The starting design was a 70-residue minibinder that laid two helices and their connecting loop against a Sigma-70 family RNA polymerase sigma factor from Myxococcaceae.

Target sequence: MQPKDEDVERTEGYYHRYGEAVHRRCQRLLGDDAQAWDVTQEVFLRVHVHLKQVREATSALSWLLTVADRQCFSLLRRRRTERTCAITLRAPVDDELDTSMERFVTDADLLRHVLAHCPEDVQRIVAHRFLDELEQEQIATLLDVSRKTVQRKLQTFFETARRLLEVSPSAVSWKGPASA

Starting binder: MSENQELRQKLATIFDDKYPYVMNLPDPASNRLGSEMIKIFHKAVRSGSKEILEEALKRLEEIVEEALSL

Modelled complex:
Amino acid sequence: MQPKDEDVERTEGYYHRYGEAVHRRCQRLLGDDAQAWDVTQEVFLRVHVHLKQVREATSALSWLLTVADRQCFSLLRRRRTERTCAITLRAPVDDELDTSMERFVTDADLLRHVLAHCPEDVQRIVAHRFLDELEQEQIATLLDVSRKTVQRKLQTFFETARRLLEVSPSAVSWKGPASA
Amino acid sequence: MSENQELRQKLATIFDDKYPYVMNLPDPASNRLGSEMIKIFHKAVRSGSKEILEEALKRLEEIVEEALSL
Repeated sequence: MQPKDEDVERTEGYYHRYGEAVHRRCQRLLGDDAQAWDVTQEVFLRVHVHLKQVREATSALSWLLTVADRQCFSLLRRRRTERTCAITLRAPVDDELDTSMERFVTDADLLRHVLAHCPEDVQRIVAHRFLDELEQEQIATLLDVSRKTVQRKLQTFFETARRLLEVSPSAVSWKGPASA
Repeated sequence: MSENQELRQKLATIFDDKYPYVMNLPDPASNRLGSEMIKIFHKAVRSGSKEILEEALKRLEEIVEEALSL
């Protein structure tokens, strides 16, 4: 029994409309064009298998980007790169963890390196926080988890980052919390 | 269909239709505007608040207008 022509054309239609957008998302996550195209192809193979789900989604593109993100995070975990020697530690900002992390995330290679050592749920939350710029409450609503869960997963990411970066010396003395 | 469901569908239609165009703009505009669209859509798509949905729709339309001007 051959598949229906309508099902084949719908998969090709989604690829024509969204293929480049999916690829650009994968490039941002992976930083590698060849791997981004590989993931993009895998996403559209999954569209073919799951046409009913894609058609019934409120946003087909959001469905595609969700699958792409998952595939990219899996790939990041597999390719774990030992690049800490090539990345200069940023000096910590006193007590303000969120401010230090904002400066940290502007280095995309460092972000990807740390993400490669994180579980998928941490990777998803971090991507929403720093690529999509959602606040913690918004991420909690989007993922249907508590705000405490989001905060705990972000803390896991920060702890992982500190562990991976503690090999480089910075200021030897710590002055303690900023007084003003 | 409820009024909020109609707004969510309108948001999804704009997002699905215009995000690919935005992502084909040259950097850095594609990254900035695309990230704004992602943030707006994800913030609003699961909201039960008409006010949040209407604000998101207005913001998406503004971003699309900016993108088309480039």

Along the binder's first helix, A12, F15, D16 and Y19 covered target residues T58 to L61, with D16 hydrogen bonding to target S59 and the backbone of A60 and L61. The loop met target R24, and the second helix ran across the target from D132 to L142. Every structure and change in binding described here was computed, and none was measured.

The first mutant was M23->W, near the end of the first helix, where methionine lay against target R24 and hydrogen bonded to it through the backbone. The edit presumably made the binder far inferior to the starting design. No reliable pose emerged, so a poor fit for the rigid indole was only a guess.

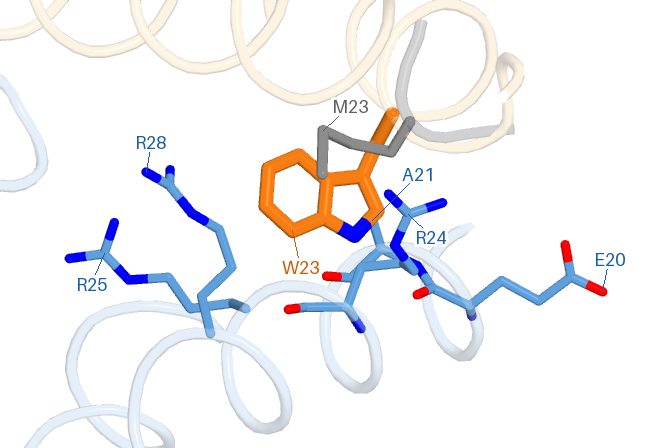
M23->W on the earlier pose near target R24, R25 and R28, with the old side chain gray, the new one orange and target residues blue. Dashes in these pictures mark polar contacts in a single prediction; some don't hold up in repeat predictions, and the text doesn't count them.

K43->R changed a second-helix lysine that rested on target Q138. The predicted outcome for binding was an improvement, and this mutant became the running best. Arginine rested on the same glutamine, while binder N24 lost a hydrogen bond to target E20, so the contacts did not explain the gain.

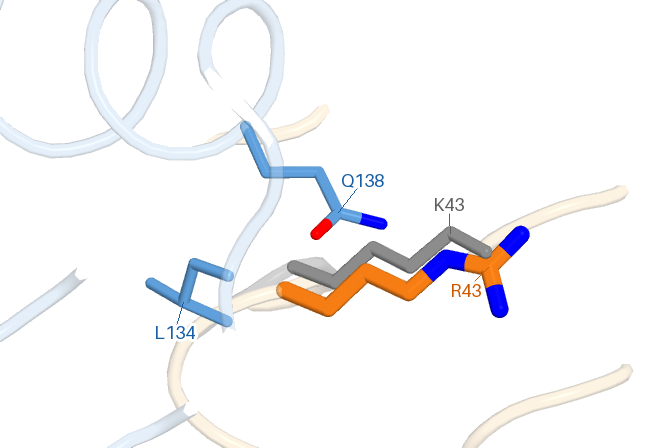
K43->R beside target L134 and Q138.

F15->N + D27->W + S35->I replaced residues that respectively touched target L61, formed a salt bridge with target R24 and hydrogen bonded to target R28. In modelled binding, the mutant was severely impaired. It could not be placed with confidence, and although each edit changed the chemistry of a contact, none could be singled out.

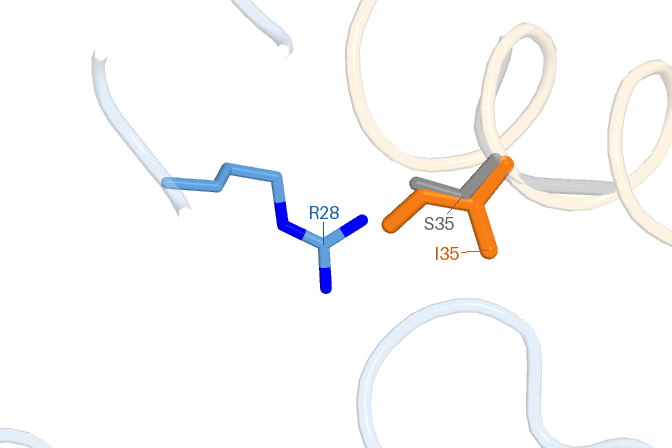
S35->I on the earlier pose, beside target R28.

D27->S altered only the loop aspartate paired with target R24. The substitution greatly reduced predicted affinity. Serine found no lasting partner, and binder R46 lost its hydrogen bond to the backbone of target L142. A short, neutral hydroxyl was probably no substitute for a carboxylate facing arginine.

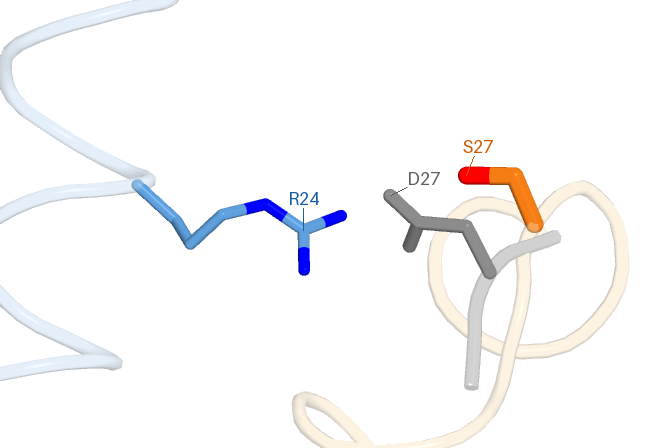
D27->S beside target R24.

H42->Q replaced a second-helix histidine lying against target L134 and L142. In the computed complex, this was a strongly affinity-reducing change. Glutamine kept target L142 and hydrogen bonded to target S62, but left L134, while binder R43 parted from target Q138. The flat ring may have filled this space better than a flexible amide.

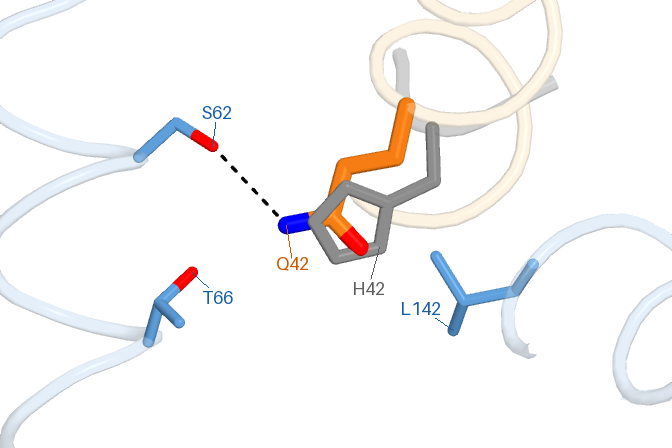
H42->Q near target S62 and L142, with the old binder laid onto the new pose.

R46->L changed an arginine that leaned on target L142 and hydrogen bonded to its backbone. Calculations indicated that the edit strongly disfavored complex formation. With no dependable pose, it was unclear whether losing arginine or introducing a branched, nonpolar group at the edge of the interface mattered more.

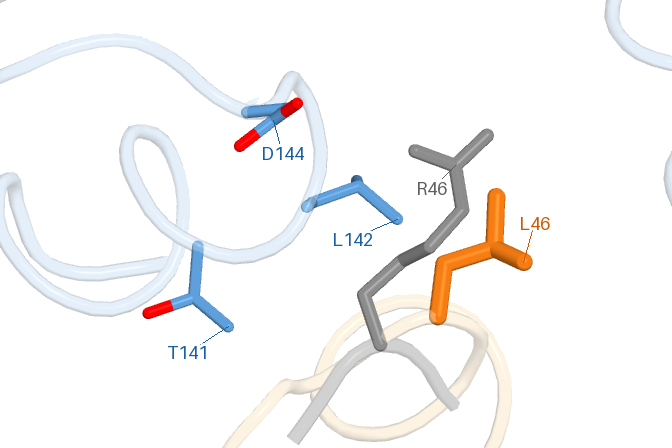
R46->L near target T141, L142 and D144.

F15->I + D27->R + R43->L altered the binder's contacts with target L61, R24 and Q138, respectively. In binding the target, the mutant was predicted to be far inferior to the running best. Its placement was uncertain. Repulsion between the new arginine and target R24 was a plausible contributor, but could not be separated from the other edits.

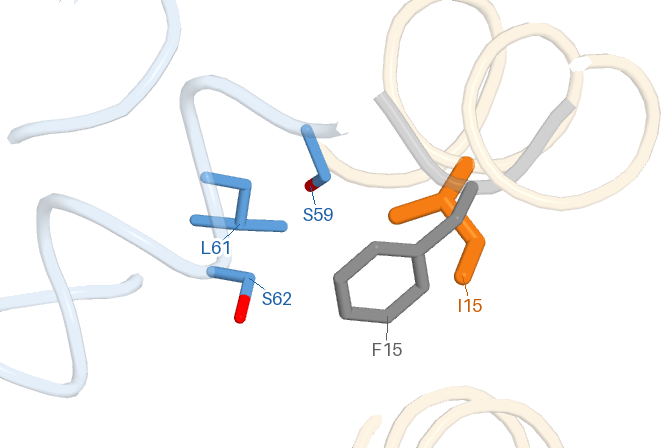
F15->I on the earlier pose, near target S59, L61 and S62.

Y19->F removed the hydroxyl from a first-helix tyrosine nestled against target A21 and L61. The computed outcome for binding was a steep decline, and no trustworthy pose was found. The tyrosine had shown no hydrogen bond to the target, so its contacts left this sensitivity unexplained.

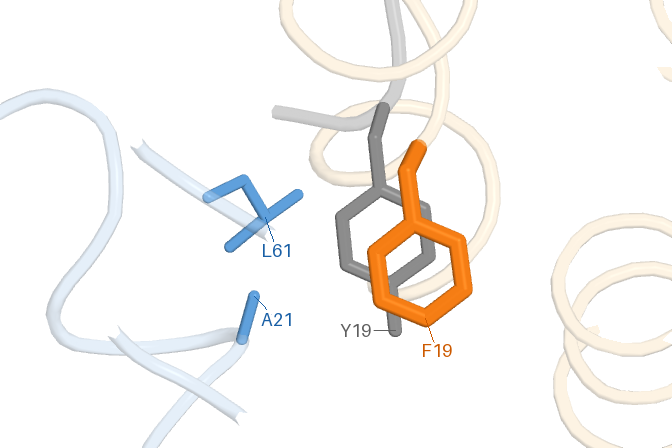
Y19->F beside target A21 and L61.

S30->G + K39->Y + R46->S spanned the second helix. Serine had hydrogen bonded to target R24, lysine had touched target E133 and L134, and arginine had held target L142. Predicted binding was improved, and all three edits entered the running best. The binder shifted, setting Y39 against target L134 and Q138 and bringing its F15 and Y19 onto target L65, while G30 and S46 made no persistent contact. Better nonpolar packing may have outweighed the lost hydrogen bonds, though no single edit could be credited. Binder R46 was evidently dispensable in this setting.

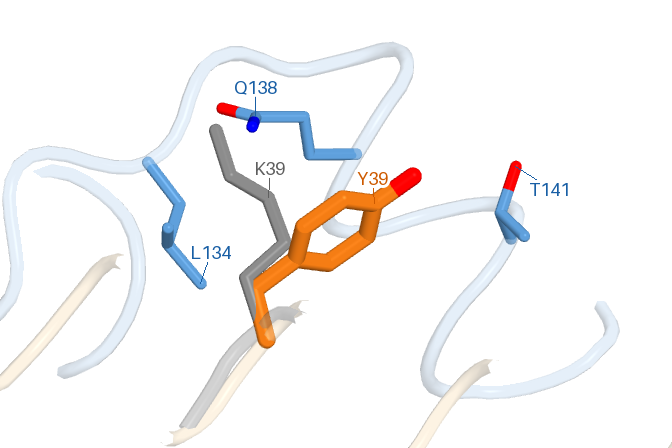
K39->Y near target L134, Q138 and T141, with the old binder laid onto the new pose.

F15->I, now made alone, replaced a ring that touched target L61, S62 and L65. The substitution sharply reduced expected affinity. Isoleucine merely grazed target S59 and L61, suggesting that the site needed the reach and flat face of phenylalanine as well as its hydrophobicity.

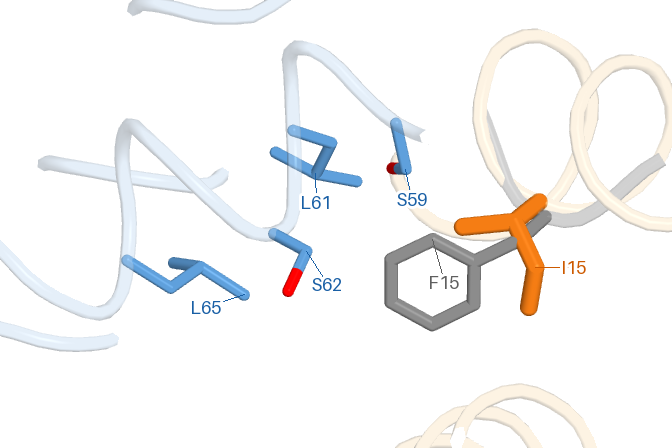
F15->I among target S59, L61, S62 and L65.

A12->L enlarged a first-helix residue that sat against target T58 and S59. For the modelled complex, this was a heavily affinity-reducing change. No convincing pose remained, perhaps because leucine could not fit where a methyl group had allowed the helix to approach closely.

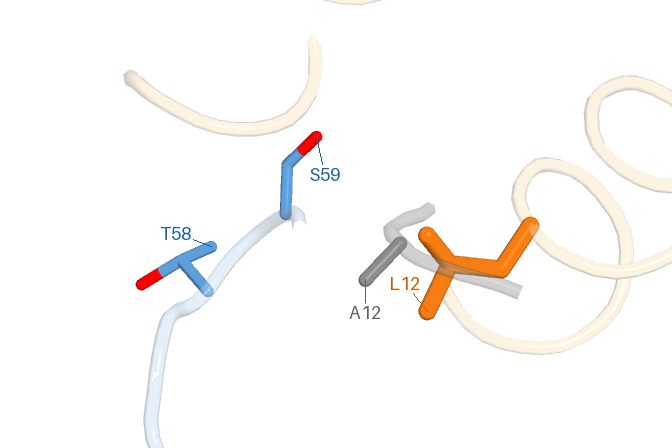
A12->L beside target T58 and S59.

M23->E + N24->K + S35->K introduced three charges. Methionine had touched target A21 and R24, asparagine had brushed target E20 and R24, and serine had hydrogen bonded to the backbone of target D132. By calculation, the edits strongly disfavored complex formation. Binder E23 and K24 formed salt bridges with target R28 and E20, respectively, but binder D27 lost its bridge to target R24, and binder N31 its hydrogen bond to target L131. The new pairs may have displaced more valuable ones.

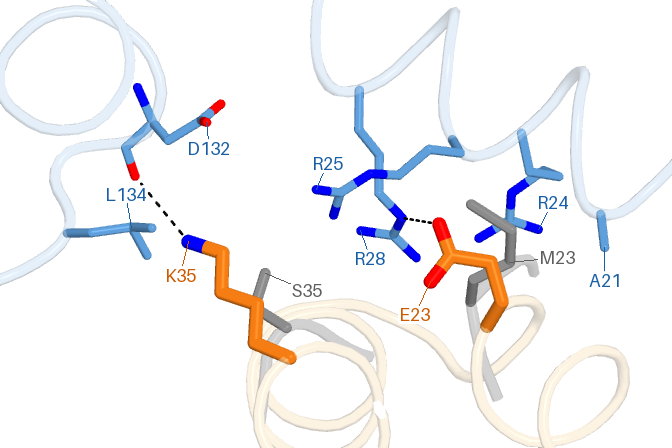
M23->E and S35->K near target R24, R28, D132 and L134.

Y39->M exchanged the ring lying on target L134 and Q138 for a flexible chain. This presumably left the binder far weaker than the running best. Methionine retained only target L134, and the first helix lost contacts with target L65 and A21, hinting that tyrosine helped set the position of the whole binder.

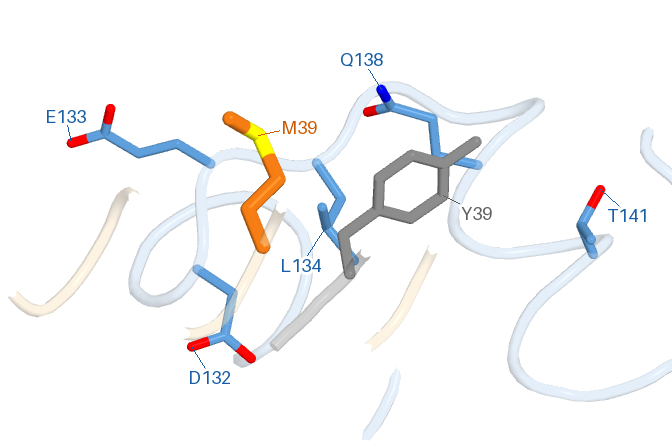
Y39->M near target L134, Q138 and T141.

M23->Y revisited the methionine beside target A21 and R24. The predicted result was an improvement in binding, and the edit was carried forward. Tyrosine kept the backbone hydrogen bond to target R24, lay against target R24, R25 and R28, and hydrogen bonded to R28, although a few packing contacts elsewhere lapsed. Aromatic rings often pair well with arginine, and a narrower ring with a polar tip may explain why tyrosine suited a site where tryptophan had not.

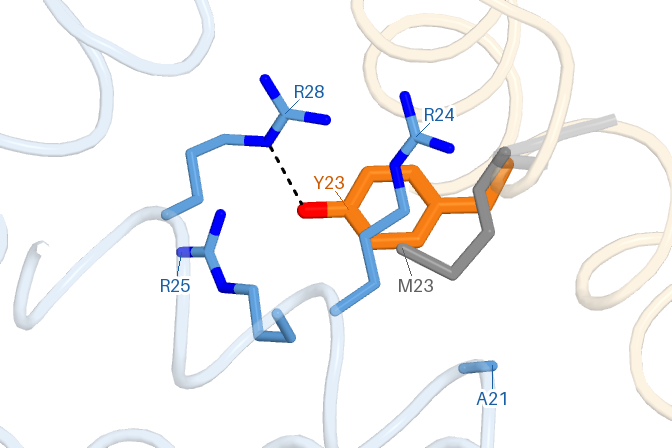
M23->Y among target A21, R24, R25 and R28.

I38->V shortened a second-helix side chain in contact with target L142. Modelled binding was essentially unchanged, and the running best kept isoleucine. Valine scarcely reached that leucine, so the contact made by the extra carbon probably contributed little.

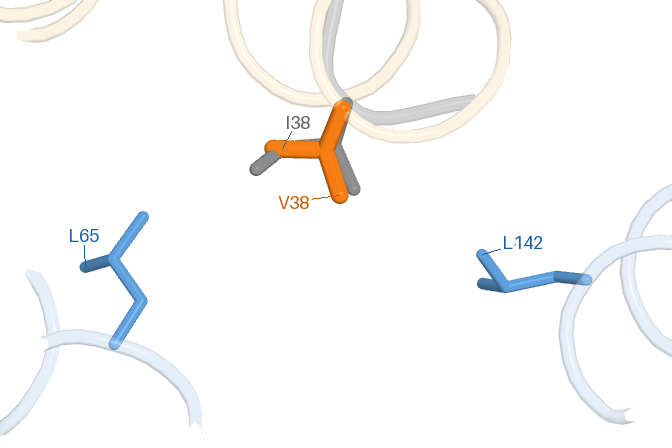
I38->V near target L65 and L142.

F41->N put a small amide in place of a second-helix ring resting on target S59. The substitution greatly lowered computed affinity. Asparagine hydrogen bonded to target S62, but binder F15 and H42 both lost their contacts with that serine. The new bond apparently could not repay the loss of the ring and the disturbance to its neighbors.

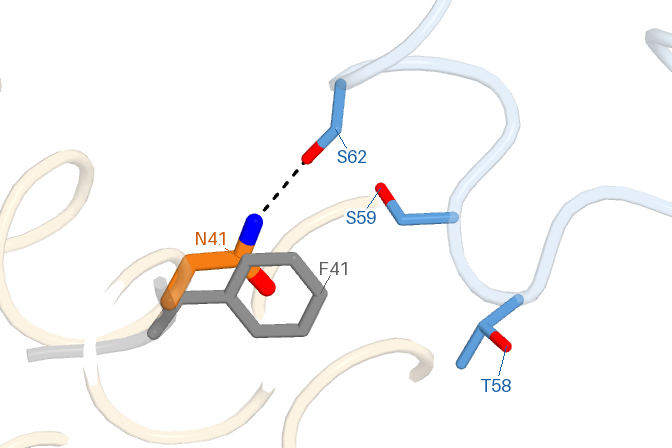
F41->N near target T58, S59 and S62.

L25->I + I38->N + Y39->G changed a loop residue whose backbone bonded to target R24, the isoleucine on target L142, and the tyrosine now lying on target Q138 and T141. Together they were predicted to be a strongly affinity-reducing change. The backbone bond survived, but binder N38 and G39 only skimmed the target. Lost second-helix packing was the likeliest cause, though the edits were not separated.

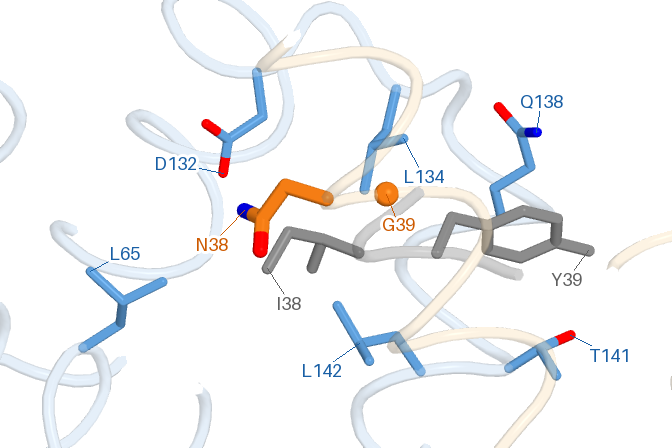
Y39->G and I38->N near target L65, L134, Q138 and L142.

Y39->K restored the original lysine in place of the ring on target Q138 and T141. Calculations indicated that this heavily disfavored complex formation. Lysine touched target E133, L134 and Q138 and hydrogen bonded to the E133 backbone, but binder N31 and R43 lost their respective contacts with target L131 and T141. This reversal supported the inference that tyrosine had contributed to the gain when it first arrived.

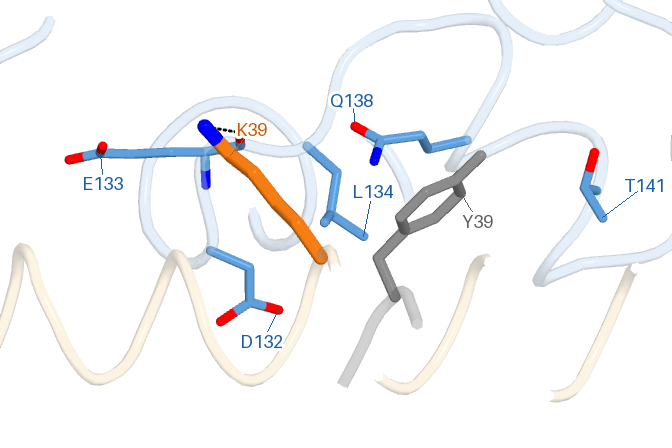
Y39->K near target E133, L134, Q138 and T141.

The best design overall carried M23->Y + S30->G + K39->Y + K43->R + R46->S. It had a confidently modelled interface and was predicted to bind far better than the start.

Final binder: MSENQELRQKLATIFDDKYPYVYNLPDPAGNRLGSEMIYIFHRAVSSGSKEILEEALKRLEEIVEEALSL

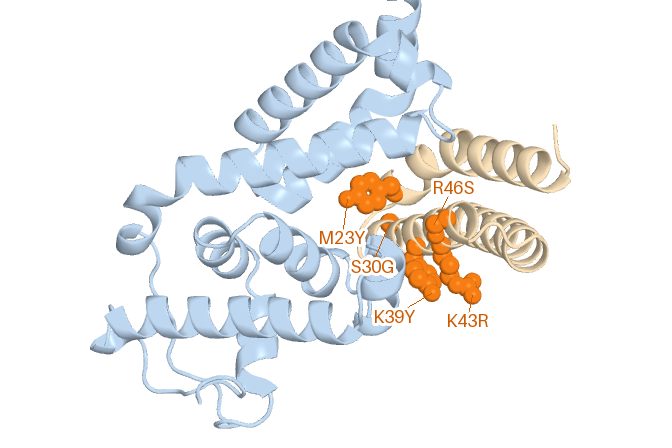
The final complex, with the target pale blue, the binder pale orange and side chains that differ from the start as orange spheres.

The predictions favored a binder that met three parts of this target. Over target T58 to L65, they favored a small residue at binder position 12 and rings at 15, 19, 41 and 42, around the hydrogen bonds of binder D16, which was never varied. At target R24, R25 and R28, they favored a carboxylate at binder position 27 and tyrosine at 23. Along target Q138 to L142, they favored tyrosine at binder position 39, arginine at 43, and either isoleucine or valine at 38. Small residues at binder positions 30 and 46 were accepted, but were tried only together with Y39.

The predictions argued against leucine at binder position 12 or 46, tryptophan at 23, removing the charge at 27 or the hydroxyl at 19, and trading the interface rings for nonaromatic side chains. New hydrogen bonds and salt bridges did not raise predicted affinity when they came at the expense of those rings or of the pairing between binder D27 and target R24.